# A minibinder against a Paenibacillaceae helix-turn-helix protein

The starting design is a 68-residue helical minibinder set against a helix-turn-helix type 11 domain-containing protein from Paenibacillaceae.

Target sequence: MGNMHRILWFDEQVRYGKYPNSGHLSEHFEISVRQACRDIEYLTNTLSAPLVYNPKKRGYQYEDKTYVLPALMLTASDIQMIQSIIAHLEQTAAVFGATAFSEKAAGLLRRIISQSTYEDEK

Starting design: VPYAAAALFVHVLRNERDVFRAAAGGDEGKVLLSTYLMRRLAKEVPEAVEEVKRHPELRREYEYIMSQ

This is the structural model for those sequences.
Amino acid sequence: MGNMHRILWFDEQVRYGKYPNSGHLSEHFEISVRQACRDIEYLTNTLSAPLVYNPKKRGYQYEDKTYVLPALMLTASDIQMIQSIIAHLEQTAAVFGATAFSEKAAGLLRRIISQSTYEDEK
Amino acid sequence: VPYAAAALFVHVLRNERDVFRAAAGGDEGKVLLSTYLMRRLAKEVPEAVEEVKRHPELRREYEYIMSQ
């Protein structure tokens, strides 16, 4: 999916402190600046990314470093796969007596599912 | 038991990676989600990560998984 690929690249650039902007996105993927702006708006508006523009750096940064892109784009299939991982984790941890680890790991995975946008169309 | 938690952690990372990679079918979104989940898990359980580093075979496997 072309939009997904551009969104993931932009997220990576922001996360690594590169301060990308619409011009950088447009140039890298050879798309119009208008389409690059739509990608950034999709990330902000649909995926709830806490992008803040830094005028000094002339590019974007995440205000909240705990923001996670993939959690906002979970499909029904992704959720089912994560739920199967949770079930396997809890079963295995009970056998090996590592329930404290299991509670932390499963809790994280459940929080990721609960914070995501579920898309019924898929 | 510290070793058991470290071994389970590496096992869970391997299983999670394998599940998503097998289902990906060329879907880069699932590969990136798998990578993201592995990194989040490592941050959630730093005690397990530190114990993994104390066991050369677990450390080697962990570093291999995380470098993929």

Binder helix 1 lies along a largely hydrophobic target surface that includes M81, I85, H88, L89, F96 and F101. Binder helix 2 covers target L74, I82, L108 and I112, flanked by salt bridges from binder K30 to target D78 and from binder E44 to target R111. All structures and outcomes here are computed predictions, and real binding may differ.

## Helix 1 and the interface margins

The first mutant combines V1->S and N15->F. Binder V1 has no lasting contact with the target, while N15 rests on target H88. Predicted binding rises, and this becomes the running best. F15 reaches target I85 as well as H88, and S1 stays free. The ring probably covers more hydrophobic surface, though neither mutation is tested alone.

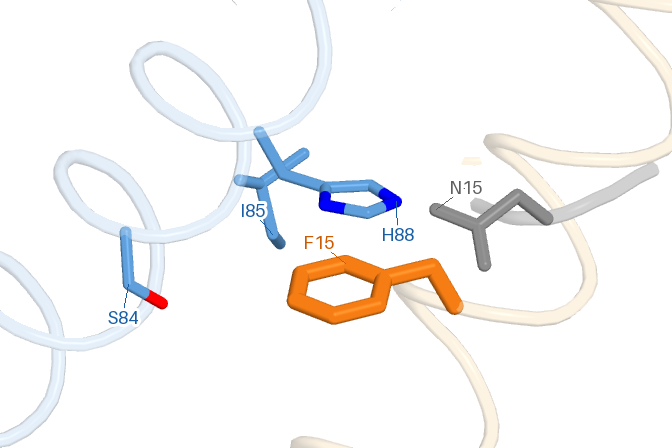
N15->F near target S84, I85 and H88, with the old side chain gray, the new one orange and target residues blue. Each close-up shows one of several predicted models, with close polar atoms joined by dashes; the text follows the consensus of the predictions, so the two can differ.

L32->M changes a helix 2 residue that touches target L8. The modelled complex is about as stable as before, so the running best stands. Methionine also reaches target H5, apparently to little benefit.

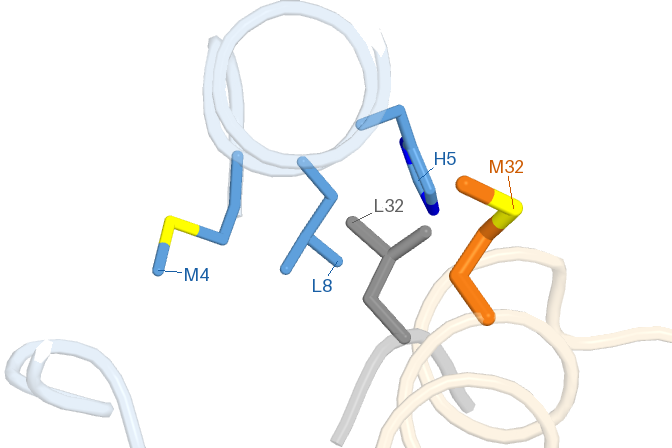
L32->M with target M4, H5 and L8.

S1->K puts a positive side chain at the binder's unengaged N-terminus. Put simply, the binder is expected to stick much as before, and S1 stays. Lysine finds no steady partner either, which likely explains the indifference.

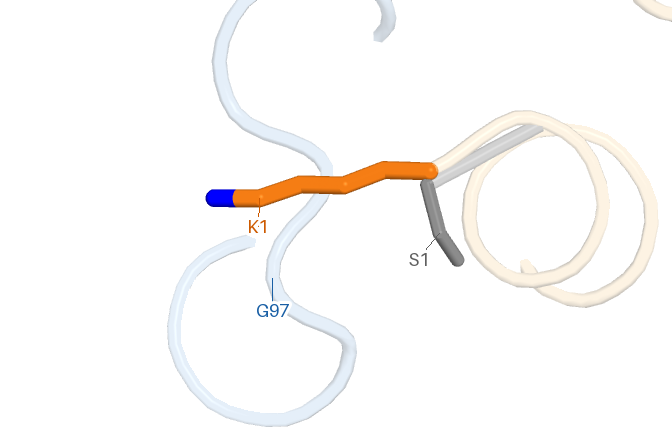
S1->K near target G97, with the old binder laid onto the new pose.

K43->W replaces a helix 2 lysine that leans on target Y16. The model reports essentially unaltered binding, and the mutation is set aside. Tryptophan makes no settled contact, suggesting that the Y16 contact contributes little.

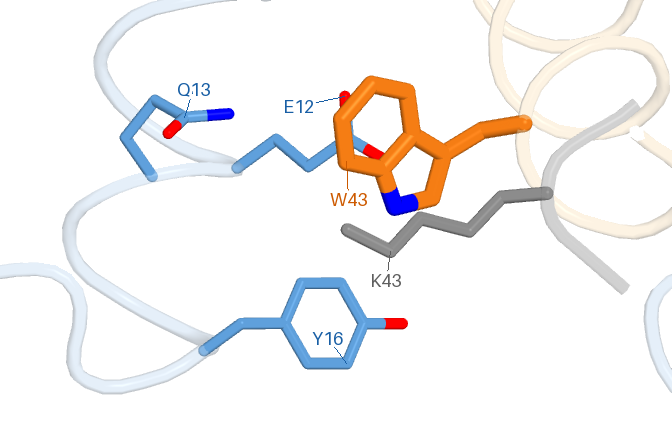
K43->W with target E12, Q13 and Y16.

## Around target F101 and L108

R40->V and E47->R come together. Binder R40 lies against target L108 and I112, and E47, in helix 3, forms a salt bridge with target K104. Predicted binding drops sharply, and neither is kept. The model cannot place this mutant reliably. Valine may be too short and arginine may repel K104, but their effects cannot be separated.

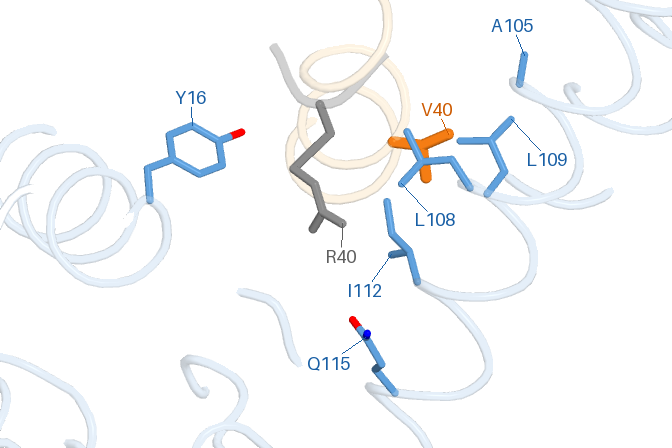
R40->V laid onto the earlier pose, with target Y16, A105, L108, L109, I112 and Q115.

F9->I removes a helix 1 ring that contacts target F101. This is predicted to destabilize the complex, so F9 stays. Isoleucine meets target L89 instead, and the binder sits differently. The aromatic pairing may help set the position of helix 1.

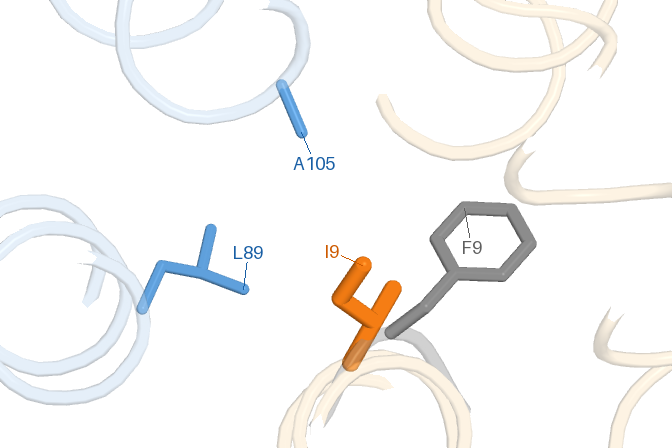
F9->I with target L89 and A105, the old binder laid onto the new pose.

V45->F enlarges a residue in the loop after helix 2, where valine touches target F101 and K104. The binder is expected to stick more tightly, and the mutant becomes the running best. F45 keeps both contacts and adds target A105, while binder L8 gains target S102. Binder L41 loses target A105 and L109, and binder E44 loses target K104, so the ring seems to fill this corner well enough to offset those losses.

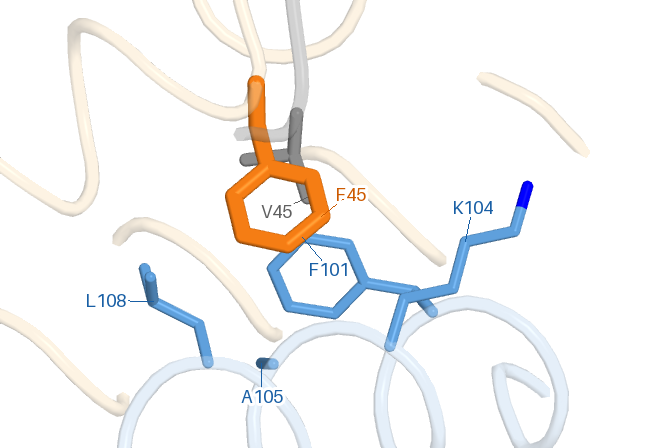
V45->F with target F101, K104, A105 and L108.

E44->M removes the charge from a helix 2 residue that touches target L108 and pairs with target R111. The model predicts impaired binding, and E44 is retained. Methionine contacts target K104 and L108 but cannot form the salt bridge, which is probably worth more than the added packing.

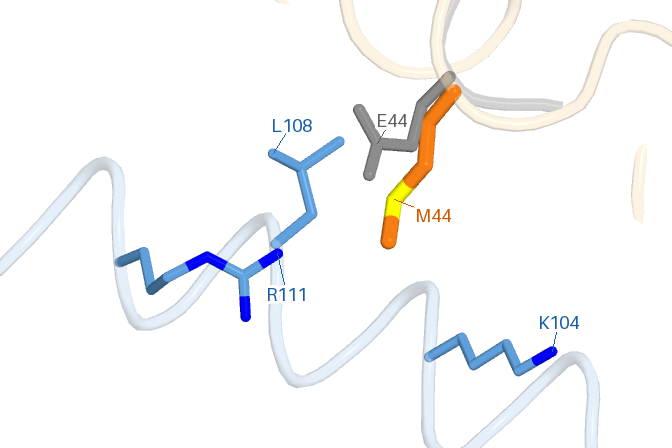
E44->M with target K104, L108 and R111, the old binder laid onto the new pose.

## Target H88 and sites across the interface

F15->N is paired with Y36->L. Binder F15 covers target I85 and H88, and Y36, in helix 2, sits against target L72. Computed binding falls steeply, and the running best is unchanged. No dependable pose emerges. Losing a ring from each helix plausibly strips away too much packing, though each mutation's share is unknown.

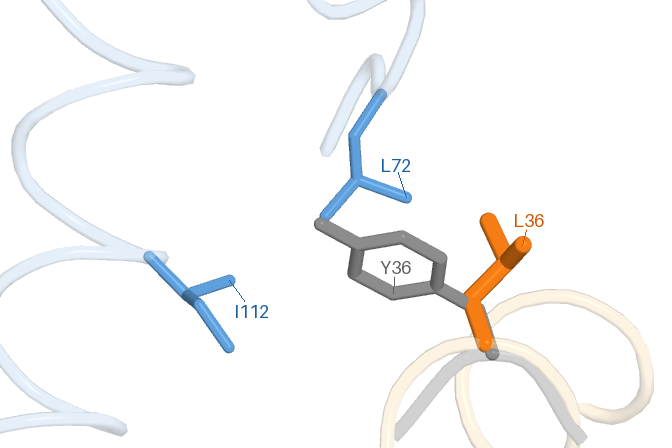
Y36->L laid onto the earlier pose, with target L72 and I112.

The next mutant carries H11->M and E44->Y. Binder H11 hydrogen-bonds to target H88 and touches F96, while binder E44 engages target L108 and R111. The predicted outcome is a strongly destabilized complex, and both are discarded. The binder's placement is uncertain. Neither replacement can reproduce the original polar interaction, a likely cost that agrees with the E44->M result.

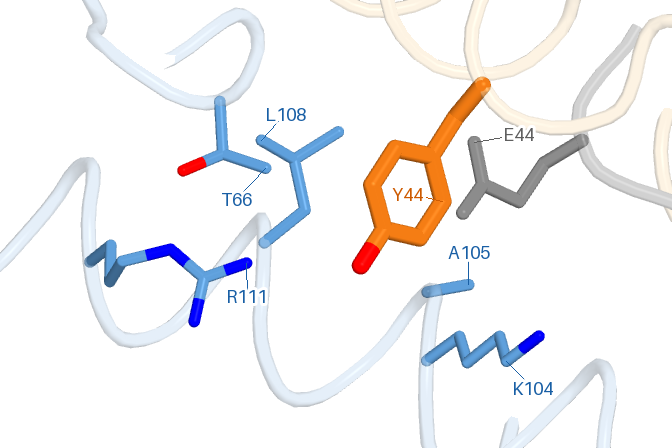
E44->Y with target T66, K104, A105, L108 and R111.

F15->N now accompanies F45->I, removing the rings that lie on target I85 and H88 and on target F101, K104 and A105. In short, the binder is expected to stick less tightly, so both phenylalanines stay. N15 holds only H88, while I45 keeps the same neighbours as F45. Either the lost I85 contact or the smaller loop residue could be responsible. The setback is milder than when F15->N comes with Y36->L, hinting that Y36 matters.

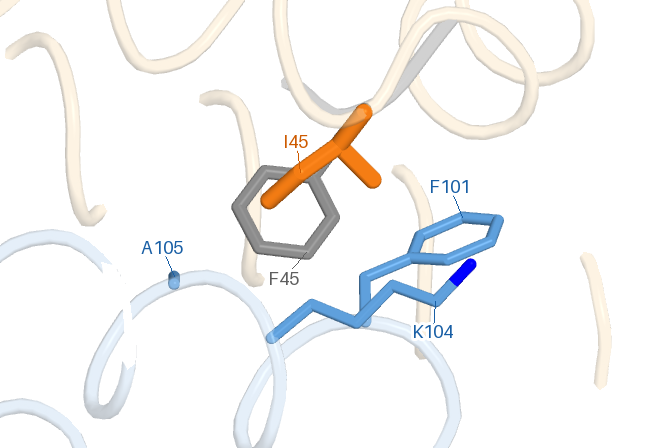
F45->I with target F101, K104 and A105, the old binder laid onto the new pose.

## The middle of helix 2

T35->R lengthens a binder residue that has no steady partner on the target. The model predicts improved binding, and R35 joins the running best. It forms a salt bridge with target E12, while binder R39 pairs with target D11 and binder R40 meets target V68. A long, positive side chain appears to engage an acidic patch beyond threonine's reach.

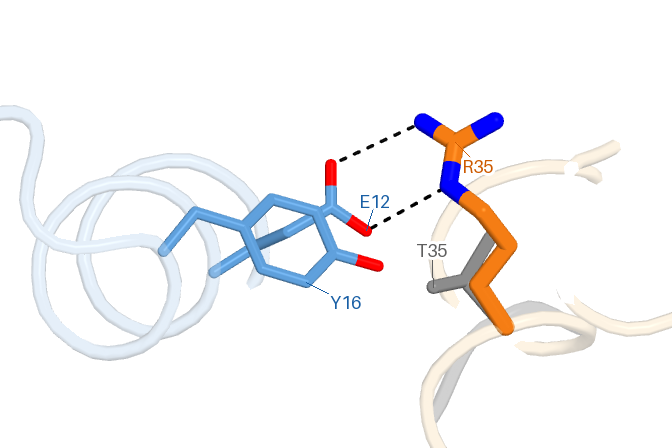
T35->R with target E12 and Y16, the old binder laid onto the new pose.

L37->Y alters a binder leucine nestled against target I82 and I112. Predicted binding drops heavily, and L37 stays. The model gives no trustworthy pose, but a bulky ring with a polar hydroxyl probably fits poorly between these aliphatic side chains.

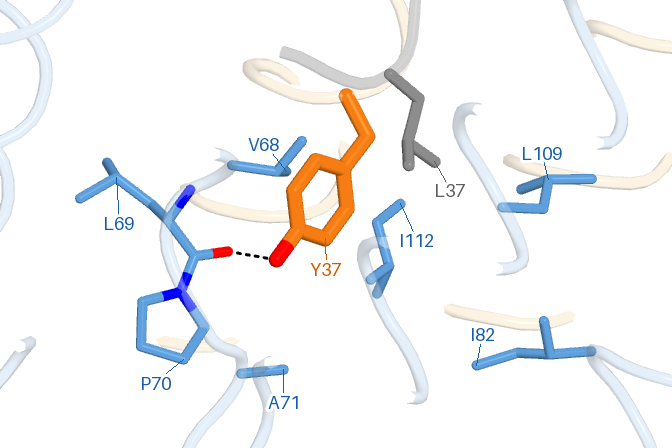
L37->Y with target V68, L69, P70, A71, I82, L109 and I112.

One turn earlier, L33->W enlarges a residue that contacts target L74 and D78. The modelled complex is greatly destabilized, and the mutation is dropped. Tryptophan touches target L74 and I82. Meanwhile binder E28 loses its hydrogen bond to target H28, binder L32 leaves target W9, and binder R35 parts from target E12. The large ring may lever helix 2 away from the target's N-terminal region.

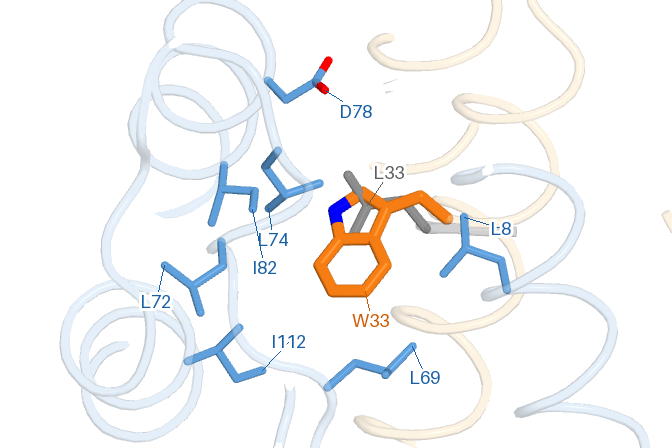
L33->W with target L8, L69, L72, L74, D78, I82 and I112.

## The target's D78 to L89 stretch and E12

V12->L adds a carbon to a helix 1 residue resting on target L89. The binder is predicted to hold on more tightly, making this the running best. L12 still contacts L89, and binder V19 now reaches target I85. Leucine likely makes the hydrophobic seam snugger.

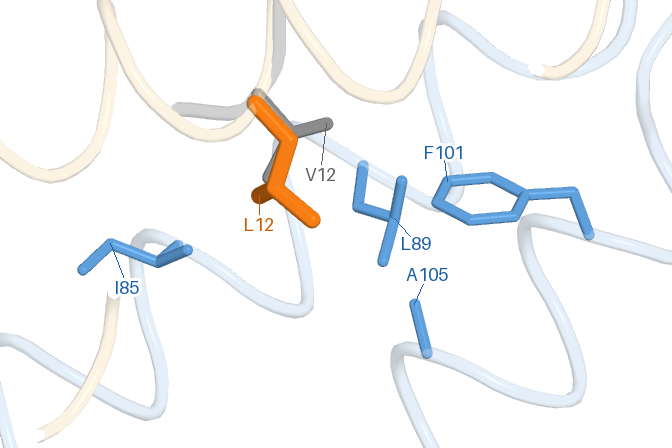
V12->L with target I85, L89, F101 and A105.

R35->K swaps the binder's partner for target E12 for another positive residue. The model predicts severely impaired binding, so R35 remains. Lysine still forms the salt bridge, and the contacts do not explain the loss. Arginine's broader hydrogen-bonding group may matter beyond its charge.

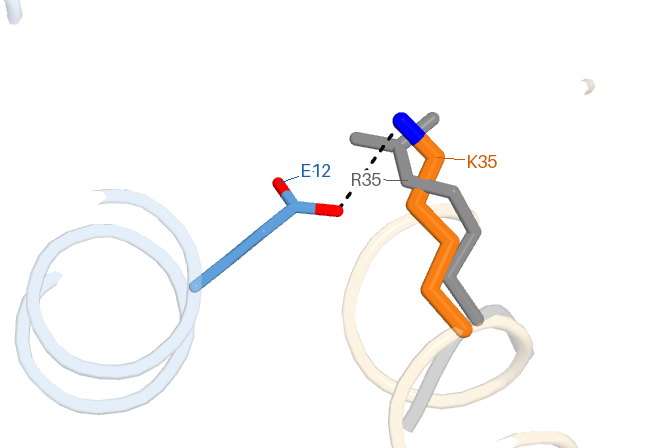
R35->K with target E12.

G29->T and K30->Q change neighbours early in helix 2. Binder G29 only grazes target H5, while K30 forms a salt bridge with target D78 and lies against M81. Computed binding drops by a wide margin, and neither is carried forward. T29 rests on H5, and Q30 keeps only a hydrogen bond to D78. Binder L33 also loses target L8. The missing charge pair, crowding where glycine was, or both could be the cause.

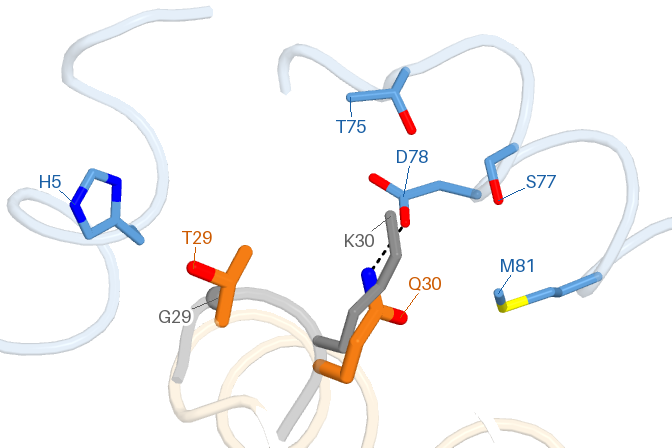
G29->T and K30->Q with target H5, T75, S77, D78 and M81.

F15->Y and E16->R alter two helix 1 residues that touch target I85, with F15 also on target H88. The pair is predicted to destabilize the complex and is not kept. Y15 retains only H88, R16 has no steady contact, and binder V19 loses target M81 and I85. Uncovering I85 is a likely reason, though it cannot be assigned to either mutation.

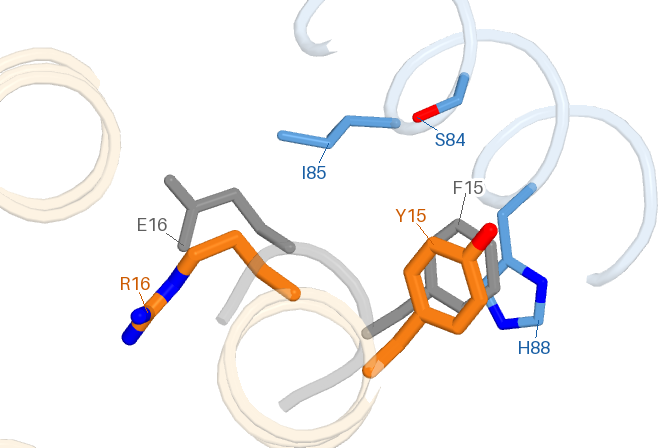
F15->Y and E16->R with target S84, I85 and H88.

## The whole interface

The best design overall carries V1->S, V12->L, N15->F, T35->R and V45->F. Its predicted binding is far better than that of the start, and its interface is modelled with confidence.

Final design: SPYAAAALFVHLLRFERDVFRAAAGGDEGKVLLSRYLMRRLAKEFPEAVEEVKRHPELRREYEYIMSQ

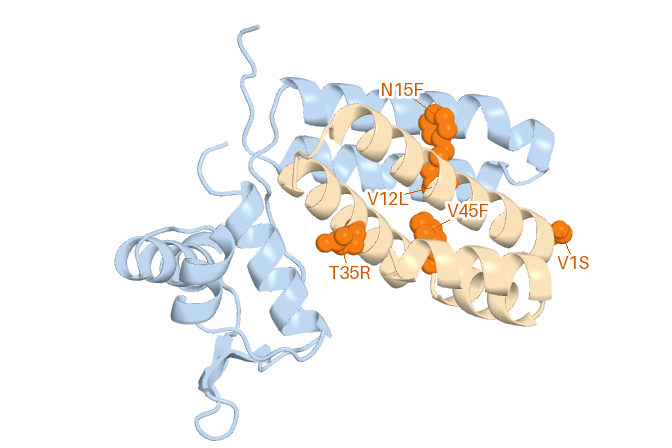
The final complex, with the target pale blue, the binder pale orange and side chains that differ from the start as orange spheres.

The predictions favor a binder that covers the target's hydrophobic surface from I85 to A105 with substantial nonpolar side chains: phenylalanine at binder positions 9 and 45, leucine at 12, and probably phenylalanine at 15. On helix 2, they favor leucine at 33 and 37, flanked by arginine at 35 facing target E12 and glutamate at 44 facing target R111. Paired mutations give less direct support for keeping binder H11, E16, G29, K30, Y36, R40 and E47. The single mutations tried at 1, 32 and 43 make little difference.

The predictions weigh against large aromatics at 33 or 37, against trading the ring at 9 for isoleucine, and against removing the charge at 44. They also disfavor lysine at 35, even though it preserves both the charge and the salt bridge.